# A minibinder against a strand edge of phosphoglycerate mutase

The target, phosphoglycerate mutase from Pseudonocardiaceae: MTIYLARHGQTAYNQTRRFQGQTEVPLDETGQRQAKELAVTVADLGLVALWSSPLTRARQTAEAVSAHIGVPIRFDPRLMETDTGVWTDRLYDELAAADPGAFHGWVSGAEDFGFDGGETYAEQGDRVMAALVEIERGPRPALVVCHGMVMRLALTRRAGAADAWSSSETIPNTAVIELPPAVQG

The starting minibinder, 66 residues long: MRRIYERPRRLSDDLLEFVFDAKKYPEEIRRWMARQLRSGRVHWLEVDRDPDNPDRLIIRVKLRPR

The site centred on the target strand running from Ile73 to Asp76. The binder's third strand paired with it, Leu45 and Val47 making backbone hydrogen bonds to target Phe75 and Ile73, respectively. Binder Trp44 lay against target Trp51 and Arg74, binder Glu46 formed a salt bridge with that arginine, and binder His43 hydrogen-bonded to target Glu134. From the binder's first helix, Leu37 touched target Pro54 and Pro77, Arg38 paired with target Glu24, and Arg30 sat near target Arg59.

All structures and binding effects described here were computed, not measured.

## The paired strand and its surroundings

The first mutant combined Pro8→Lys, Asp21→Asn and Val47→Met, and was predicted to bind more tightly than the start. Binder Met47 kept valine's contacts with target Ile73 and Phe75 and also reached target Glu63, while binder Leu45 settled against the Phe75 ring. That extra packing may have helped, but the mutations at binder positions 8 and 21 could have contributed despite making no lasting target contact. All three were carried forward.

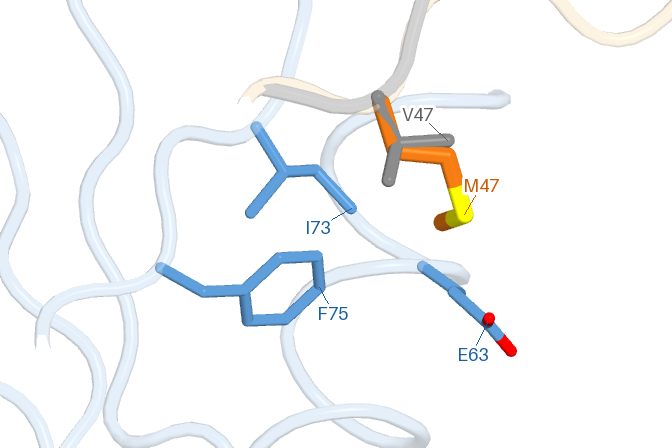
Val47→Met, with the old side chain in gray, the new one in orange, and target Glu63, Ile73 and Phe75 in blue. In every panel, a dashed line is a polar contact in that particular model; the text follows the consensus of the predictions, so the two can differ.

With Arg30→Trp, Trp44→Leu and Met47→Val, predicted affinity was far lower than for the best design so far. The binder could no longer be placed reliably. Losing the broad indole that covered target Trp51 and Arg74 was a plausible cause, though the three mutations could not be separated.

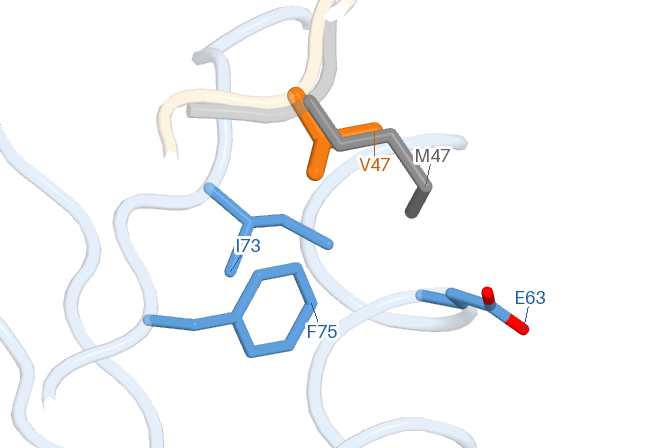
Met47→Val laid onto the earlier design's pose, beside target Glu63, Ile73 and Phe75.

Pro65→Arg, in a loop at the binder's C-terminus, scored below the best design so far. Neither side chain engaged the target consistently, so the contacts did not explain the loss.

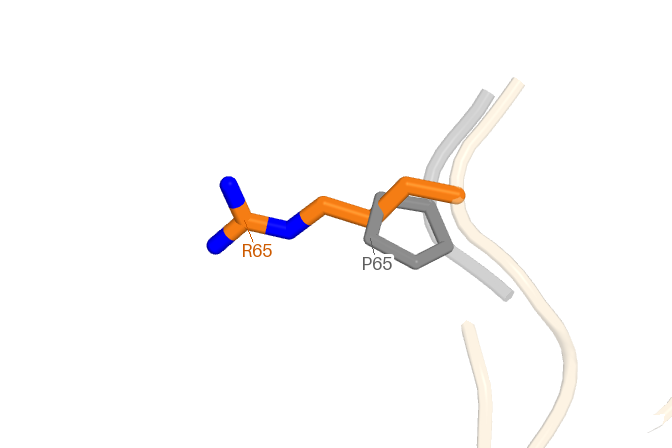
Pro65→Arg, with no target residue near enough to be drawn.

## Around target Arg74 and Phe75

Leu45→Ile with Glu46→Asp made the modelled interface deteriorate sharply, leaving no dependable pose. Binder Leu45 had rested on target Phe75, and binder Glu46 on target Pro72 and Arg74. Both swaps look conservative, but isoleucine branches closer to the backbone, and aspartate may have been too short for the salt bridge.

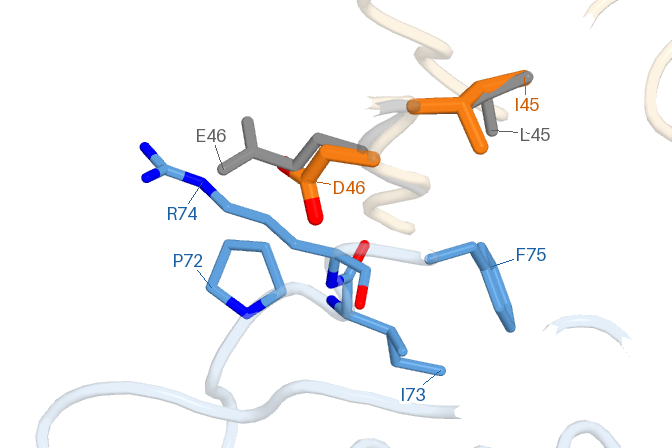
Leu45→Ile and Glu46→Asp superimposed on the earlier pose, with target Pro72, Ile73, Arg74 and Phe75.

The mutant carrying Met33→Val and His43→Arg was predicted to bind far more weakly, and its placement was uncertain. Met33, on the binder's first helix, had touched target Phe75, while His43 had supplied the hydrogen bond to target Glu134. Arginine might seem a natural partner for glutamate, but its length may not have fitted, or valine may have unsettled the helix.

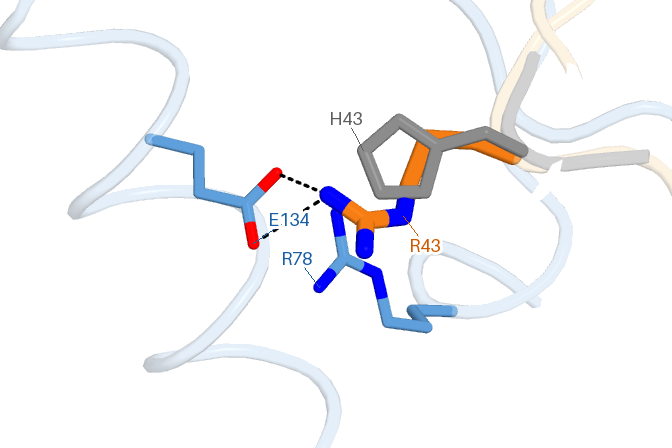
His43→Arg near target Arg78 and Glu134.

His43→Tyr and Leu45→Trp together scored far below the best design so far. No convincing complex emerged. Larger rings beside target Glu134 and Phe75 could have kept the two backbones from pairing, although neither mutation was tested alone.

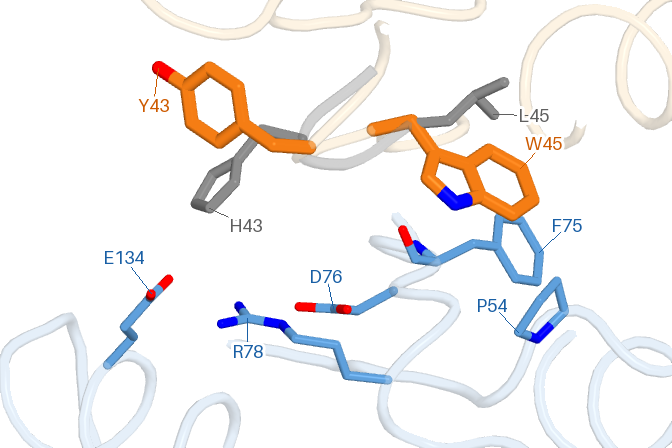
His43→Tyr and Leu45→Trp laid onto the earlier pose, among target Pro54, Phe75, Asp76, Arg78 and Glu134.

For Arg30→Leu with Met47→Arg, predicted affinity was much lower, and the model offered no trustworthy arrangement. The pair removed a positive charge near target Arg59 but introduced another where methionine had lain against target Glu63 and Phe75. Partly burying that new charge may have cost more than any attraction to Glu63 returned.

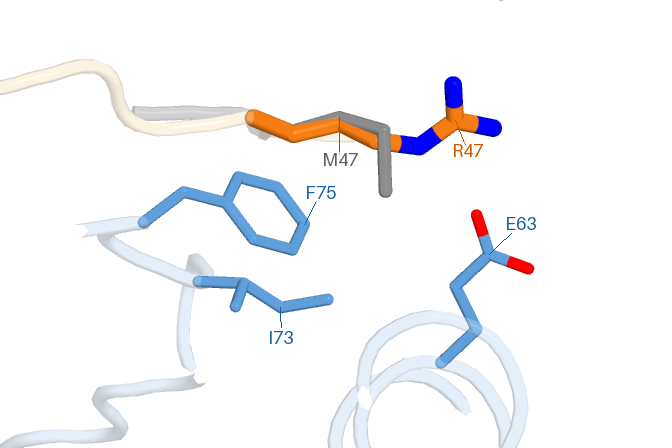
Met47→Arg placed on the earlier pose, with target Glu63, Ile73 and Phe75.

Combining Leu45→Val and Asp48→Pro was predicted to be very harmful, leaving the binder's position unresolved. Binder Asp48 had leaned on target Pro72. Proline restricts the backbone and lacks an amide hydrogen, so it may have distorted the pairing strand, while valine offered less reach toward target Phe75.

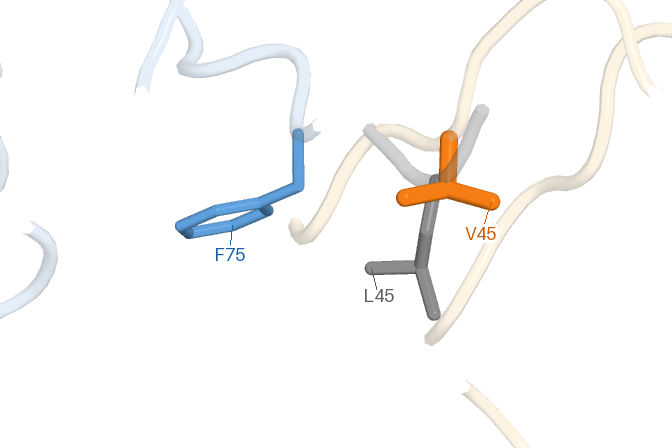
Leu45→Val beside target Phe75.

Trp44→Leu with Glu46→Asp was predicted to bind more weakly. This mutant adopted a different pose, with binder Leu44 against target Trp165, Ala175 and Ile177, and binder Asp46 against target Pro172. Both original side chains had held target Arg74, so the move suggested that they helped specify the site.

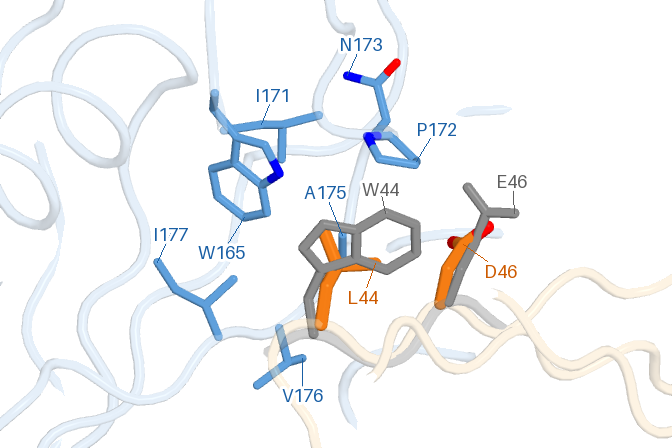
Trp44→Leu and Glu46→Asp, with the old binder laid onto the new pose near target Trp165, Pro172, Ala175 and Ile177.

Glu46→Asp alone scored far below the best design so far, and no reliable pose remained. The charge was unchanged and the side chain just one methylene shorter. Glutamate's length therefore seemed necessary to lie along target Pro72 and Arg74 while completing the salt bridge.

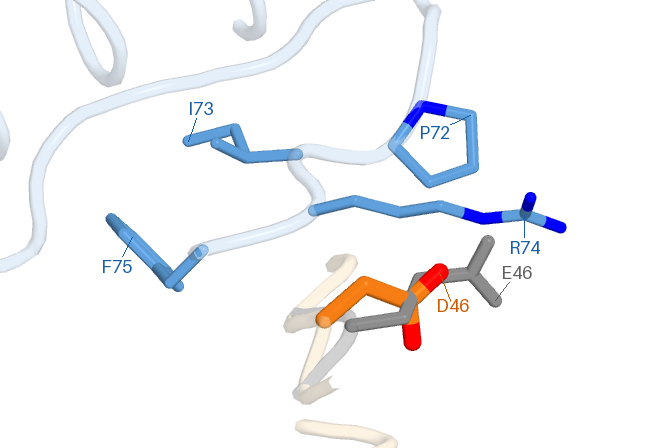
Glu46→Asp overlaid on the earlier pose, facing target Pro72, Ile73, Arg74 and Phe75.

## The binder's first helix

With Met33→Glu, the modelled interface improved greatly. The binder residue exchanged its contact with target Phe75 for a salt bridge to target Arg59. Because that arginine also lay close to binder Arg30, the new carboxylate probably eased a repulsion as well. Some packing disappeared: binder Leu37, Leu45 and Met47 lost touch with target Pro54, Phe75 and Glu63, respectively. The charge pairing apparently outweighed those losses, and Glu33 was carried forward.

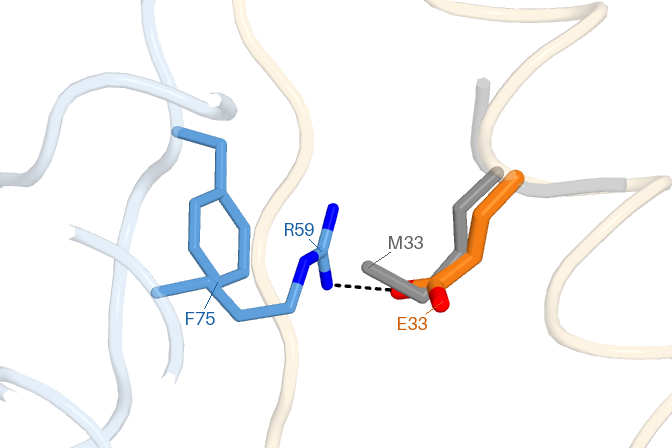
Met33→Glu with target Arg59 and Phe75.

## Binder strand positions 44 to 47

Trp44→Met, Glu46→Gln and Met47→Trp together were predicted to bind far more weakly than the Glu33 design. The mutant could not be positioned with confidence. It gave up the indole lying against target Trp51, Arg74 and Asp76, neutralized the partner of target Arg74, and added bulk near target Phe75. Any of these could have been responsible.

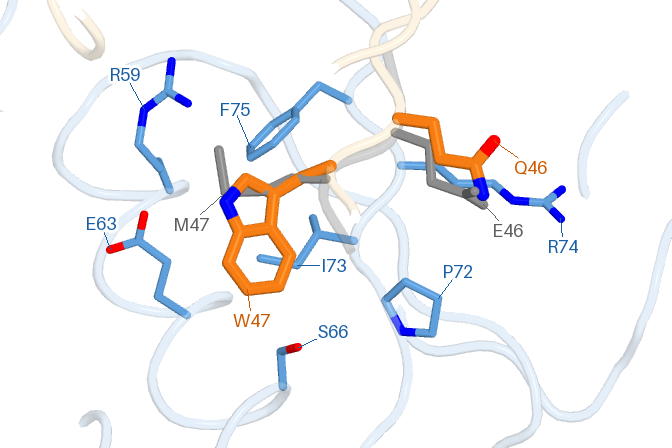
Met47→Trp and Glu46→Gln among target Arg59, Glu63, Ser66 and Pro72 through Phe75.

Leu45→Val by itself was predicted to be harmless, scoring about level with the best design so far. The backbone hydrogen bond to target Phe75 survived, and binder Leu37 gained contact with that residue. This pointed toward Asp48→Pro as the trouble in the earlier pair, although that pair was made before Glu33 arrived. Leu45 was retained.

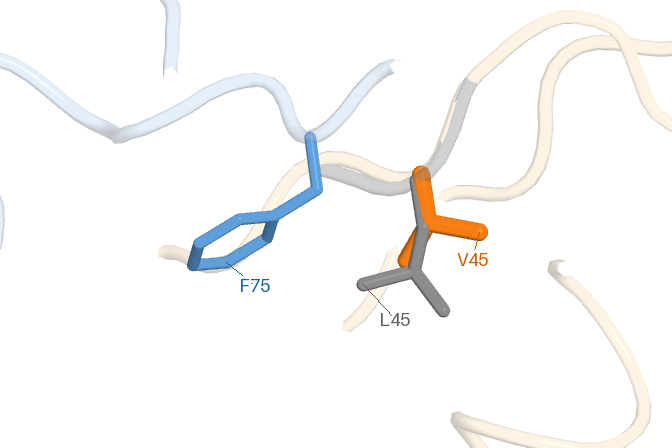
Leu45→Val next to target Phe75.

Predicted affinity was far lower with Trp44→Leu and Met47→Lys, and no clear binding mode remained. The mutant lost aromatic cover over target Trp51 and Arg74 and put a charge beside target Phe75. Both features echoed earlier losses, but neither was isolated.

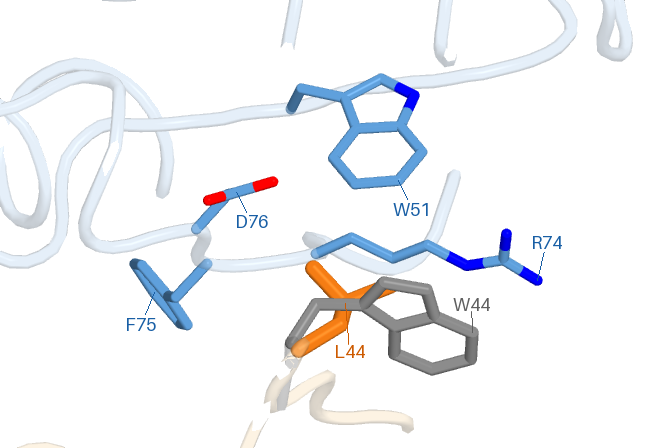
Trp44→Leu set onto the earlier pose, with target Trp51, Arg74, Phe75 and Asp76.

Met47→Val with Pro65→Arg scored above the best design so far, and both mutations were kept. Binder Val47 preserved the backbone bond to target Ile73 and the contact with target Phe75, which binder Leu37 now also touched. Binder Arg65 again found no regular partner. Valine's preference for strands may have helped once methionine no longer reached target Glu63. Still, Pro65→Arg had been tested alone only before Glu33 arrived, so the credit could not be assigned.

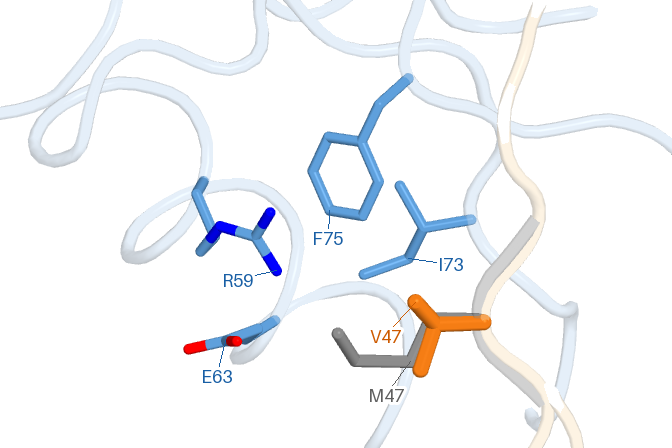
Met47→Val with target Arg59, Glu63, Ile73 and Phe75.

## The whole interface

That mutant was the best design overall: MRRIYERKRRLSDDLLEFVFNAKKYPEEIRRWEARQLRSGRVHWLEVDRDPDNPDRLIIRVKLRRR

It differed from the start by Pro8→Lys, Asp21→Asn, Met33→Glu and Pro65→Arg. Its predicted affinity was far higher, and its interface was modelled with confidence, including a salt bridge from binder Arg30 to target Glu63.

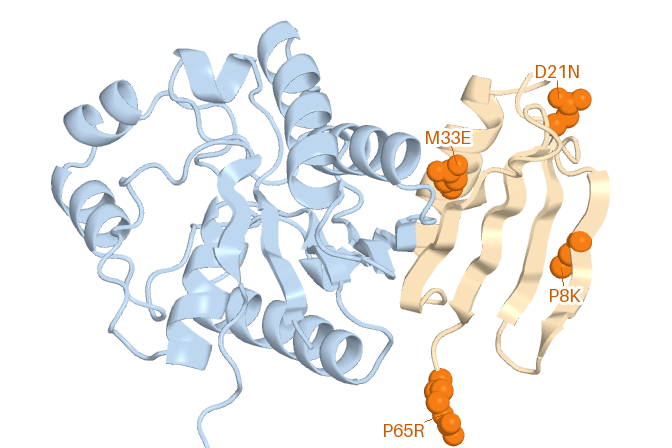
The final complex, with the target in pale blue, the binder in pale orange and side chains that differ from the start as orange spheres.

The predictions favored a binder strand paired through positions 45 and 47 with the backbone of target Phe75 and Ile73. Moderate hydrophobic side chains suited both: leucine or valine at 45, and valine or methionine at 47. The clearest evidence supported two binder glutamates, Glu46 reaching target Arg74 and Glu33 meeting target Arg59.

On the weaker evidence of combined mutations, the predictions also favored keeping binder Trp44 against target Trp51 and Arg74, binder His43 beside target Glu134, and binder Arg30 near target Glu63. They argued against shortening binder Glu46 and, less certainly, against tryptophan at binder positions 45 or 47, a positive charge at 47, and proline at 48.